Comparing minibinder variants against a WXG100 family protein

The target is a WXG100 family type VII secretion target from an unclassified Microbacterium.

Target sequence: MTLDLSDDIAGVDAAIGRLARVQTGLGDVRLRAVGLARETDWQSSAAQAFRDAVDVWVEGIARLDPPMEHLRERLMQTRDRLESTWVPDP

Starting binder: MAREFTEEEREALRKARESLDALERVLERALSFLPLREERKEEVRELYRRHKELILRRLEMMSPEEQVREFEEAAEFNRRFVERVERALRRR

Predicted structure:
Amino acid sequence: MTLDLSDDIAGVDAAIGRLARVQTGLGDVRLRAVGLARETDWQSSAAQAFRDAVDVWVEGIARLDPPMEHLRERLMQTRDRLESTWVPDP
Amino acid sequence: MAREFTEEEREALRKARESLDALERVLERALSFLPLREERKEEVRELYRRHKELILRRLEMMSPEEQVREFEEAAEFNRRFVERVERALRRR
Repeated sequence: MTLDLSDDIAGVDAAIGRLARVQTGLGDVRLRAVGLARETDWQSSAAQAFRDAVDVWVEGIARLDPPMEHLRERLMQTRDRLESTWVPDP
Repeated sequence: MAREFTEEEREALRKARESLDALERVLERALSFLPLREERKEEVRELYRRHKELILRRLEMMSPEEQVREFEEAAEFNRRFVERVERALRRR
């Protein structure tokens, strides 16, 4: 009884955890990339090209935020459903 | 109950991986012109490799349809990135 539903809930929790680690990791990549770009604040064509590359890179990471939040919400909804099914007892 | 990827989906994934590699090559070209210490340049390379790994881990958590849609958007975005950097590097 509890073992089957508990395994399903644990699986969803593991997926939520993996997603959170990915989100945190991409956030760290974004912050560190911005920091490296700030170290190239001189006015050469190469420095501007690098800063432009970092801007596009950071924008690309930011564009992943809404789909990742959507995925997190679906996982949380699945978890809530499983908890509701697990609690009902005749 | 995950289904197998179709040939079209596998091709889209291959193209997306190629576009991530293309971004890496463009980034390397930009680094070659910067007066940064080699240790700092290696930090940038490591950071991009981590970015690639995280993107691939995320895609593995998605359905095939979601993966293909993500790859198609990312590939177009990455193509624009490469064009912008290459244009700037040509320097007039």

All structures and binding effects here come from computation, not measurement.

Consider binder substitutions Glu43 to Asp and Leu54 to His. In helix 2, Glu43 forms a salt bridge with target Arg32, while Leu54 rests on target Val22, Gly25 and Leu26. Does the pair raise, lower or preserve binding?

Result: It lowers predicted binding. No reliable bound arrangement emerges, so contacts cannot explain why. The start remains the working design.

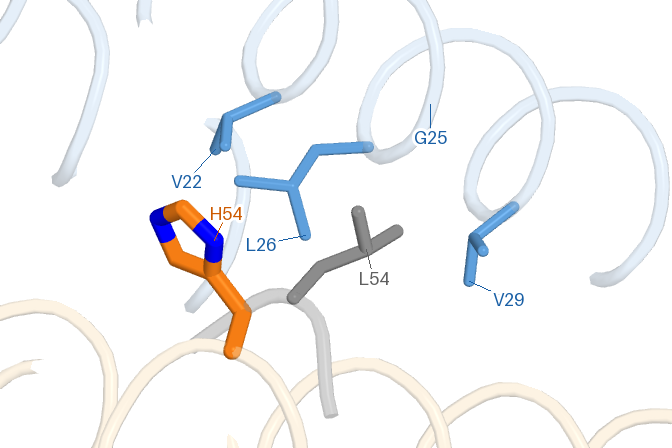
Binder Leu54 to His, overlaid on the earlier pose near target Val22, Gly25 and Leu26, with the old side chain gray, the new orange and target residues blue. Throughout, dashed lines are the polar contacts of just the one model drawn; the text goes by what most predictions agree on, which may be fewer bonds.

Binder Arg58, in helix 2, lies against target Leu64 and Met68. Does Arg58 to Phe improve binding?

Result: Yes, predicted binding rises sharply, and this becomes the working design. Phe58 keeps both contacts and adds target Leu19, Pro67 and Leu71. This hydrophobic pocket probably suits a ring better than a charge.

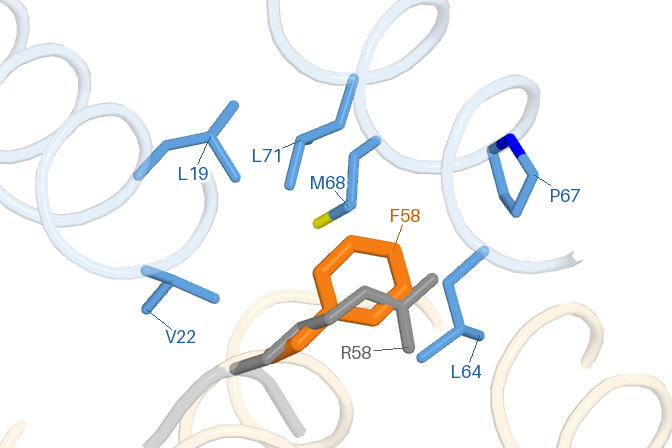
Binder Arg58 to Phe among target Leu19, Leu64, Pro67, Met68 and Leu71.

Binder Leu47, in helix 2, touches target Val29, Arg32, Ala33 and Trp57, and binder Leu54 covers the target's Gly25 patch. How does Leu47 to Trp with Leu54 to Thr stack up against the working design?

Result: Far behind in predicted binding, with no dependable placement on the target. Crowding by tryptophan or lost packing from threonine could be responsible.

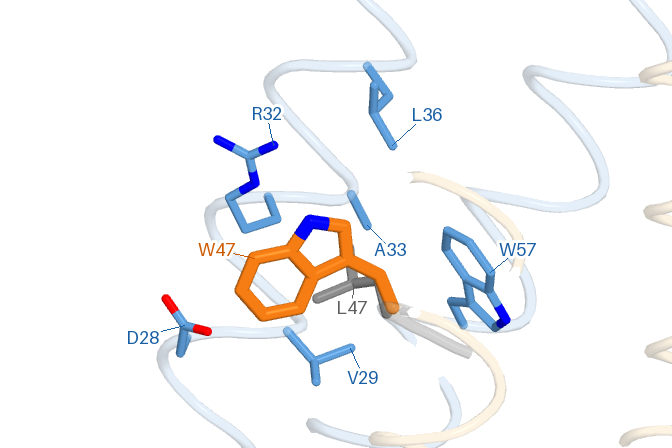
Binder Leu47 to Trp near target Val29, Arg32 and Trp57.

The next candidate changes binder Leu47, Met61 and Phe77 each to Tyr. They sit against target Val29, Leu19 and Val56 respectively, among other neighbors. Has binding improved over the working design?

Result: No, predicted binding declines steeply. Tyr77 hydrogen-bonds to target Glu59, but the binder shifts, Tyr47 loses target Ala33 and Tyr61 loses target Leu19. The larger side chains may fit poorly, though none can be singled out.

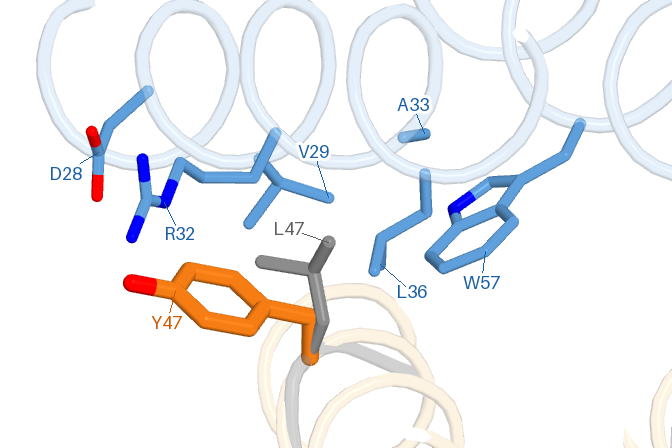
Binder Leu47 to Tyr near target Val29, Arg32, Ala33 and Trp57.

Binder Phe58 occupies the pocket around target Leu19 and Met68. Would binding be better or worse after Phe58 to Tyr?

Result: Neither, it is predicted to be similar, and Phe58 stays. Tyr58 holds target Leu19, Met68 and Leu71 while losing Leu64 and Pro67. The shared ring apparently supplies most of what matters.

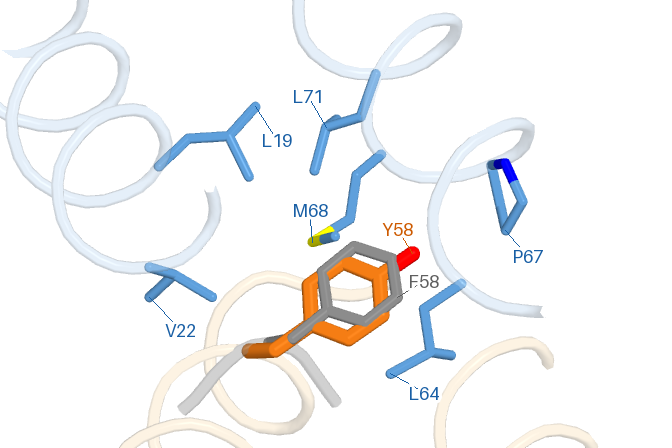
Binder Phe58 to Tyr among target Leu19, Met68 and Leu71.

Consider binder Leu23 to Phe, Ala74 to Gln and Phe77 to Arg. Leu23, in helix 1, has no steady contact. In helix 3, Ala74 grazes target Arg63, and Phe77 covers target Val56, Glu59, Gly60 and Arg63. Does binding rise, fall or hold?

Result: Predicted binding rises, and all three carry forward. Phe23 reaches target Ala53, Val56 and Trp57, and Gln74 hydrogen-bonds to the backbone of target Gly60. These gains may outweigh placing Arg77 beside the similarly charged target Arg63.

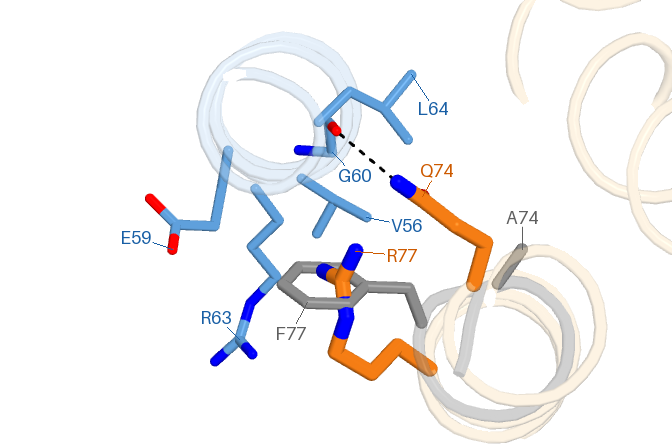
Binder Phe77 to Arg and Ala74 to Gln near target Gly60 and Arg63.

Binder Arg77 now leans on target Arg63, and binder Asn78 brushes target Val56. Does Arg77 to Trp with Asn78 to Val help?

Result: No, predicted binding is worse. Trp77 meets target Glu59 and Arg63, Val78 makes no lasting contact, and binder Phe23 loses target Ala53. The pair may disturb how helix 1 sits.

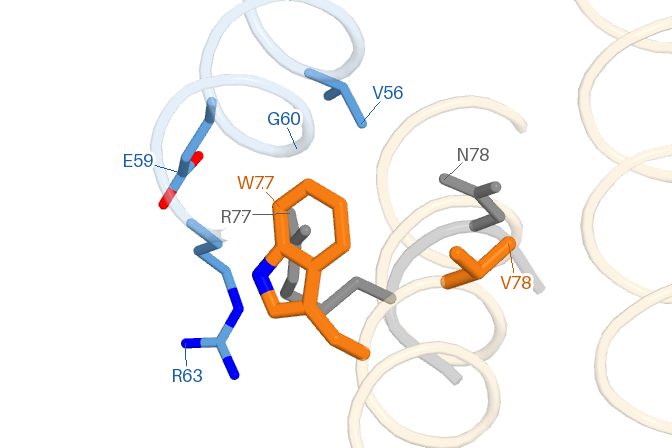
Binder Arg77 to Trp and Asn78 to Val near target Val56, Glu59 and Arg63.

Early in helix 2, binder Arg40 forms a salt bridge with target Glu39. How does Arg40 to Tyr compare with the working design?

Result: Roughly level in predicted binding, so Arg40 stays. Tyr40 lies against target Leu36 and Glu39 and hydrogen-bonds to the former's backbone, perhaps offsetting the lost salt bridge.

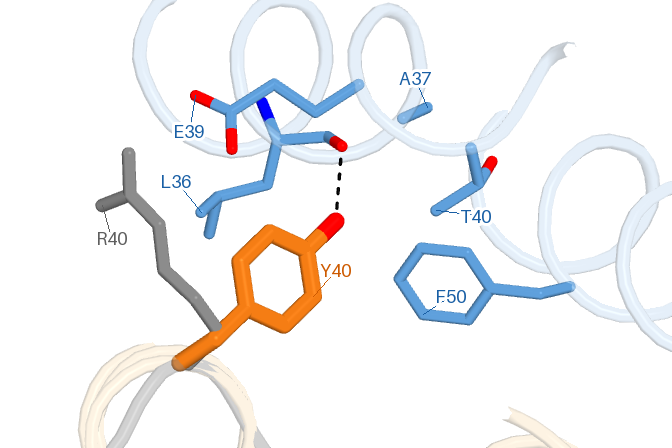
Binder Arg40 to Tyr near target Leu36 and Glu39.

Midway along helix 2, binder His51 hydrogen-bonds to target Trp57 and touches target Ile61, while binder Ile55 skims target Leu26 and Leu64. With His51 to Leu and Ile55 to Phe, has binding improved?

Result: Yes, predicted binding improves, and both join the working design. Leu51 nestles against target Val29, Trp57 and Ile61, and Phe55 against target Leu64. Together, their nonpolar packing seems worth more than the hydrogen bond.

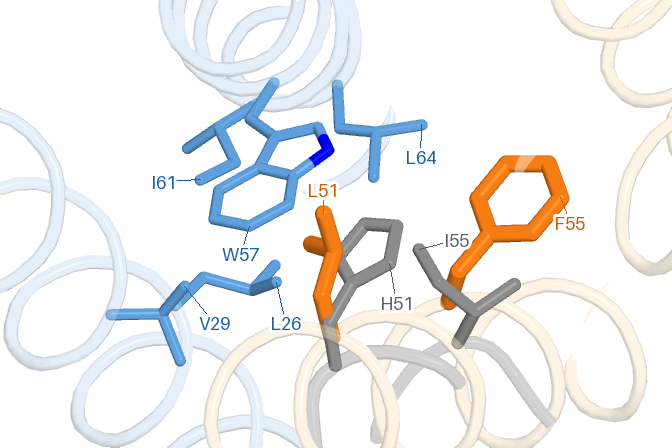
Binder His51 to Leu and Ile55 to Phe near target Val29, Trp57, Ile61 and Leu64.

Binder Ala30, in helix 1, only just reaches target Ala46 and Ala49. Would binding be better or worse after Ala30 to Phe?

Result: Much worse, by prediction. Phe30 contacts target Ala49, but binder Phe23 loses target Ala53 and Val56. The added bulk may prop helix 1 away.

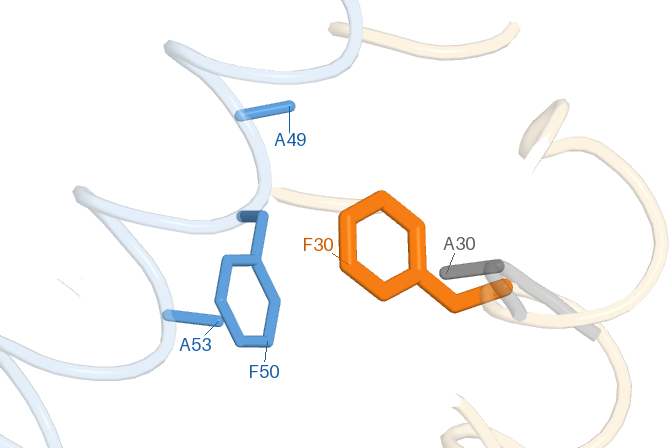
Binder Ala30 to Phe near target Ala49, Phe50 and Ala53, with the old binder overlaid on the new pose.

Consider binder Leu27 to Asn, in helix 1, where leucine rests on target Trp57. Does it raise, lower or preserve binding?

Result: It lowers predicted binding greatly. Asn27 only grazes target Phe50, Ala53 and Trp57. A polar amide is probably a poor cover for this largely aromatic surface.

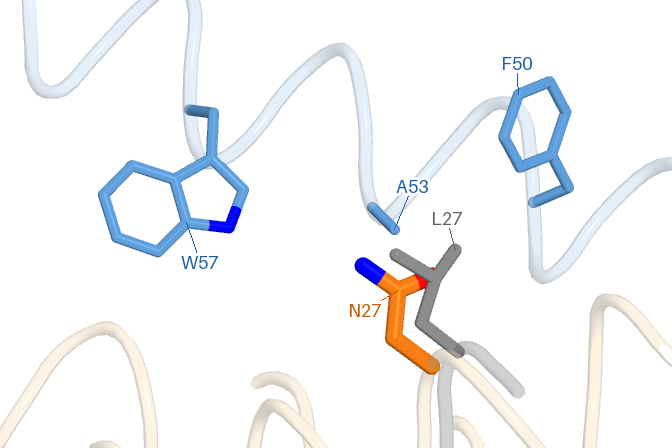
Binder Leu27 to Asn near target Phe50, Ala53 and Trp57.

Binder Leu51 touches target Val29, Trp57 and Ile61, and binder Leu54 touches target Val22, Gly25 and Leu26. Does Leu51 to Gly with Leu54 to Glu strengthen binding?

Result: No, predicted binding weakens. Gly51 scarcely reaches the target, while Glu54 keeps leucine's neighbors. An empty space, a less stable helix or a charge on a nonpolar patch could each contribute.

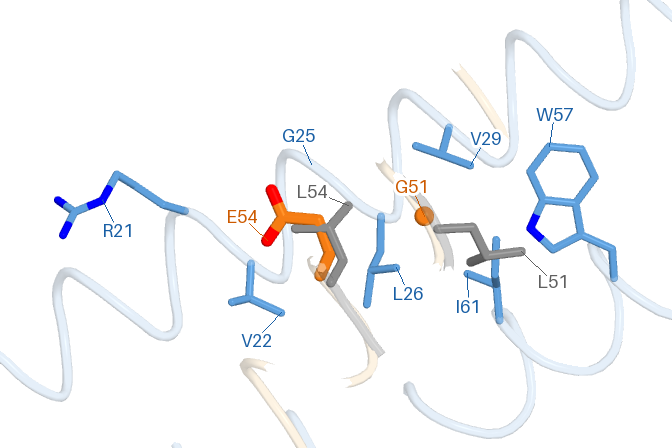
Binder Leu54 to Glu and Leu51 to Gly near target Val22, Leu26, Val29 and Trp57.

In helix 3, binder Arg77 now rests on target Glu59, and binder Ala88 brushes target Ser45. How does Arg77 to Leu with Ala88 to Val stack up?

Result: About level in predicted binding, and neither is kept. Leu77 contacts target Glu59 and Arg63, while Val88 remains marginal. Position 77 appears not to need a charge.

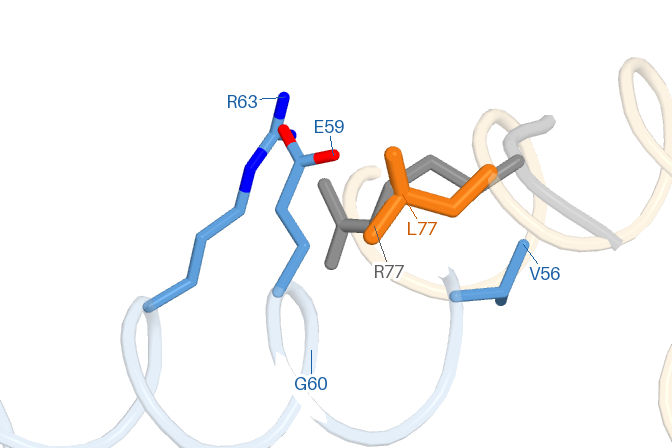
Binder Arg77 to Leu near target Glu59 and Arg63.

Binder Phe23 covers target Ala53, Val56 and Trp57, while binder Gln74 now only skims target Val56 and Gly60. Does Phe23 to Pro with Gln74 to Asn improve on the working design?

Result: No, predicted binding declines. Neither new residue holds a steady contact. Losing the ring is a plausible cause, and proline may distort helix 1, but the two substitutions' effects cannot be separated.

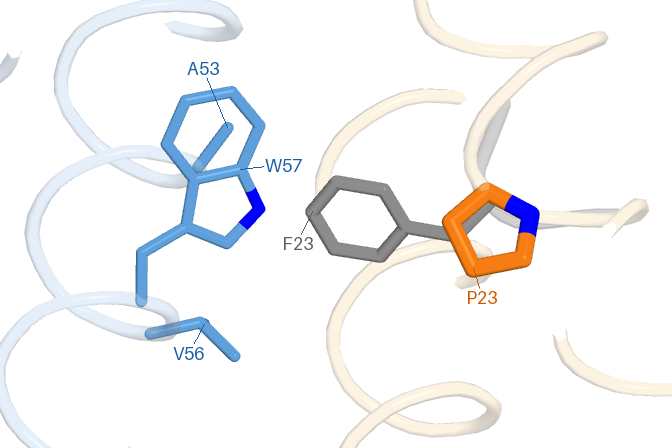
Binder Phe23 to Pro near target Ala53, Val56 and Trp57.

Binder Phe58 sits among target Leu19, Leu64, Pro67, Met68 and Leu71. Would binding be better or worse after Phe58 to Asp?

Result: Far worse, according to the prediction, which finds no convincing bound arrangement. A short, charged side chain would probably leave the pocket unfilled and be costly to bury.

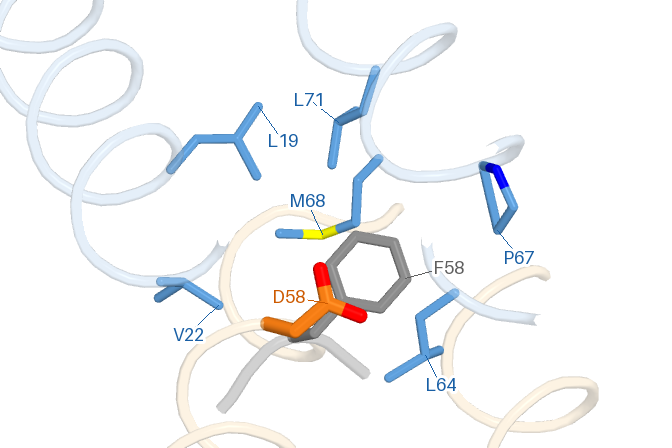
Binder Phe58 to Asp near target Leu19, Leu64 and Met68.

Consider binder Leu54 to Gln, Arg57 to Lys and Phe58 to Tyr. Leu54 covers target Val22, Gly25 and Leu26, Arg57 lies near target Arg21, and Phe58 fills its pocket. Does binding rise, fall or hold?

Result: Predicted binding falls sharply. Gln54 loses target Val22, which Lys57 only brushes, and Tyr58 loses target Pro67 and Leu71. Since Tyr58 alone is tolerated in an earlier candidate, polar Gln54 is a reasonable, unproven suspect.

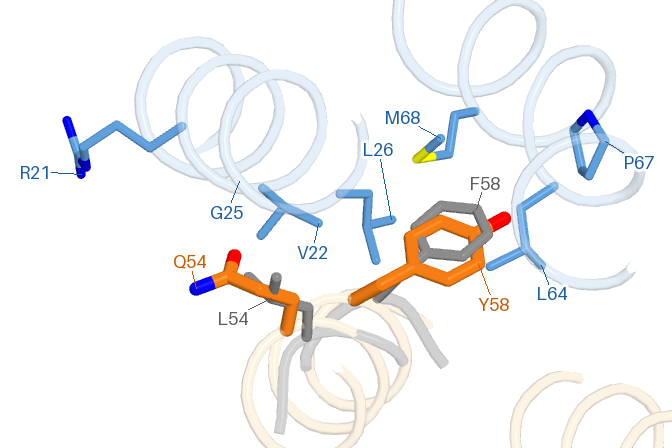
Binder Phe58 to Tyr and Leu54 to Gln near target Val22, Leu26, Leu64 and Met68.

The best design overall carries Leu23 to Phe, His51 to Leu, Ile55 to Phe, Arg58 to Phe, Ala74 to Gln and Phe77 to Arg, and is predicted to bind far better than the start.

Final binder: MAREFTEEEREALRKARESLDAFERVLERALSFLPLREERKEEVRELYRRLKELFLRFLEMMSPEEQVREFEEQAERNRRFVERVERALRRR

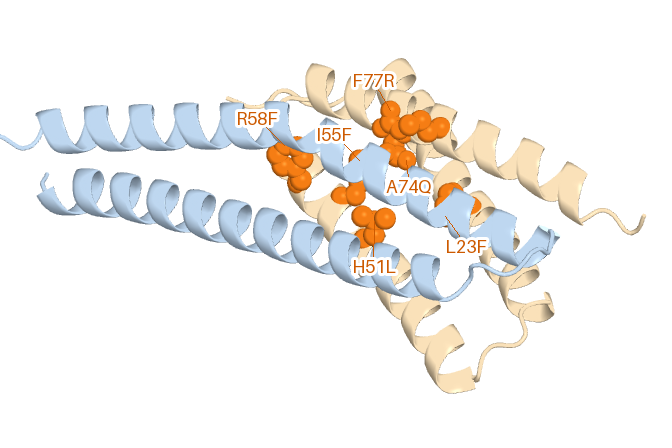
The final complex, with the target pale blue, the binder pale orange and side chains that differ from the start as orange spheres.

Against this target, the predictions favor a broad hydrophobic face. The clearest preferences are an aromatic ring at binder position 58, in the pocket around target Leu19 and Met68, and a nonpolar residue such as leucine at binder position 27, against target Trp57. Combined substitutions also support leucines at binder positions 47, 51 and 54 and phenylalanines at 23 and 55. Binder positions 40 and 77, facing charged target residues, allow some variety.

The predictions argue against charge at binder position 58, polar replacements for the interface leucines, and large rings at binder position 30 and probably 47.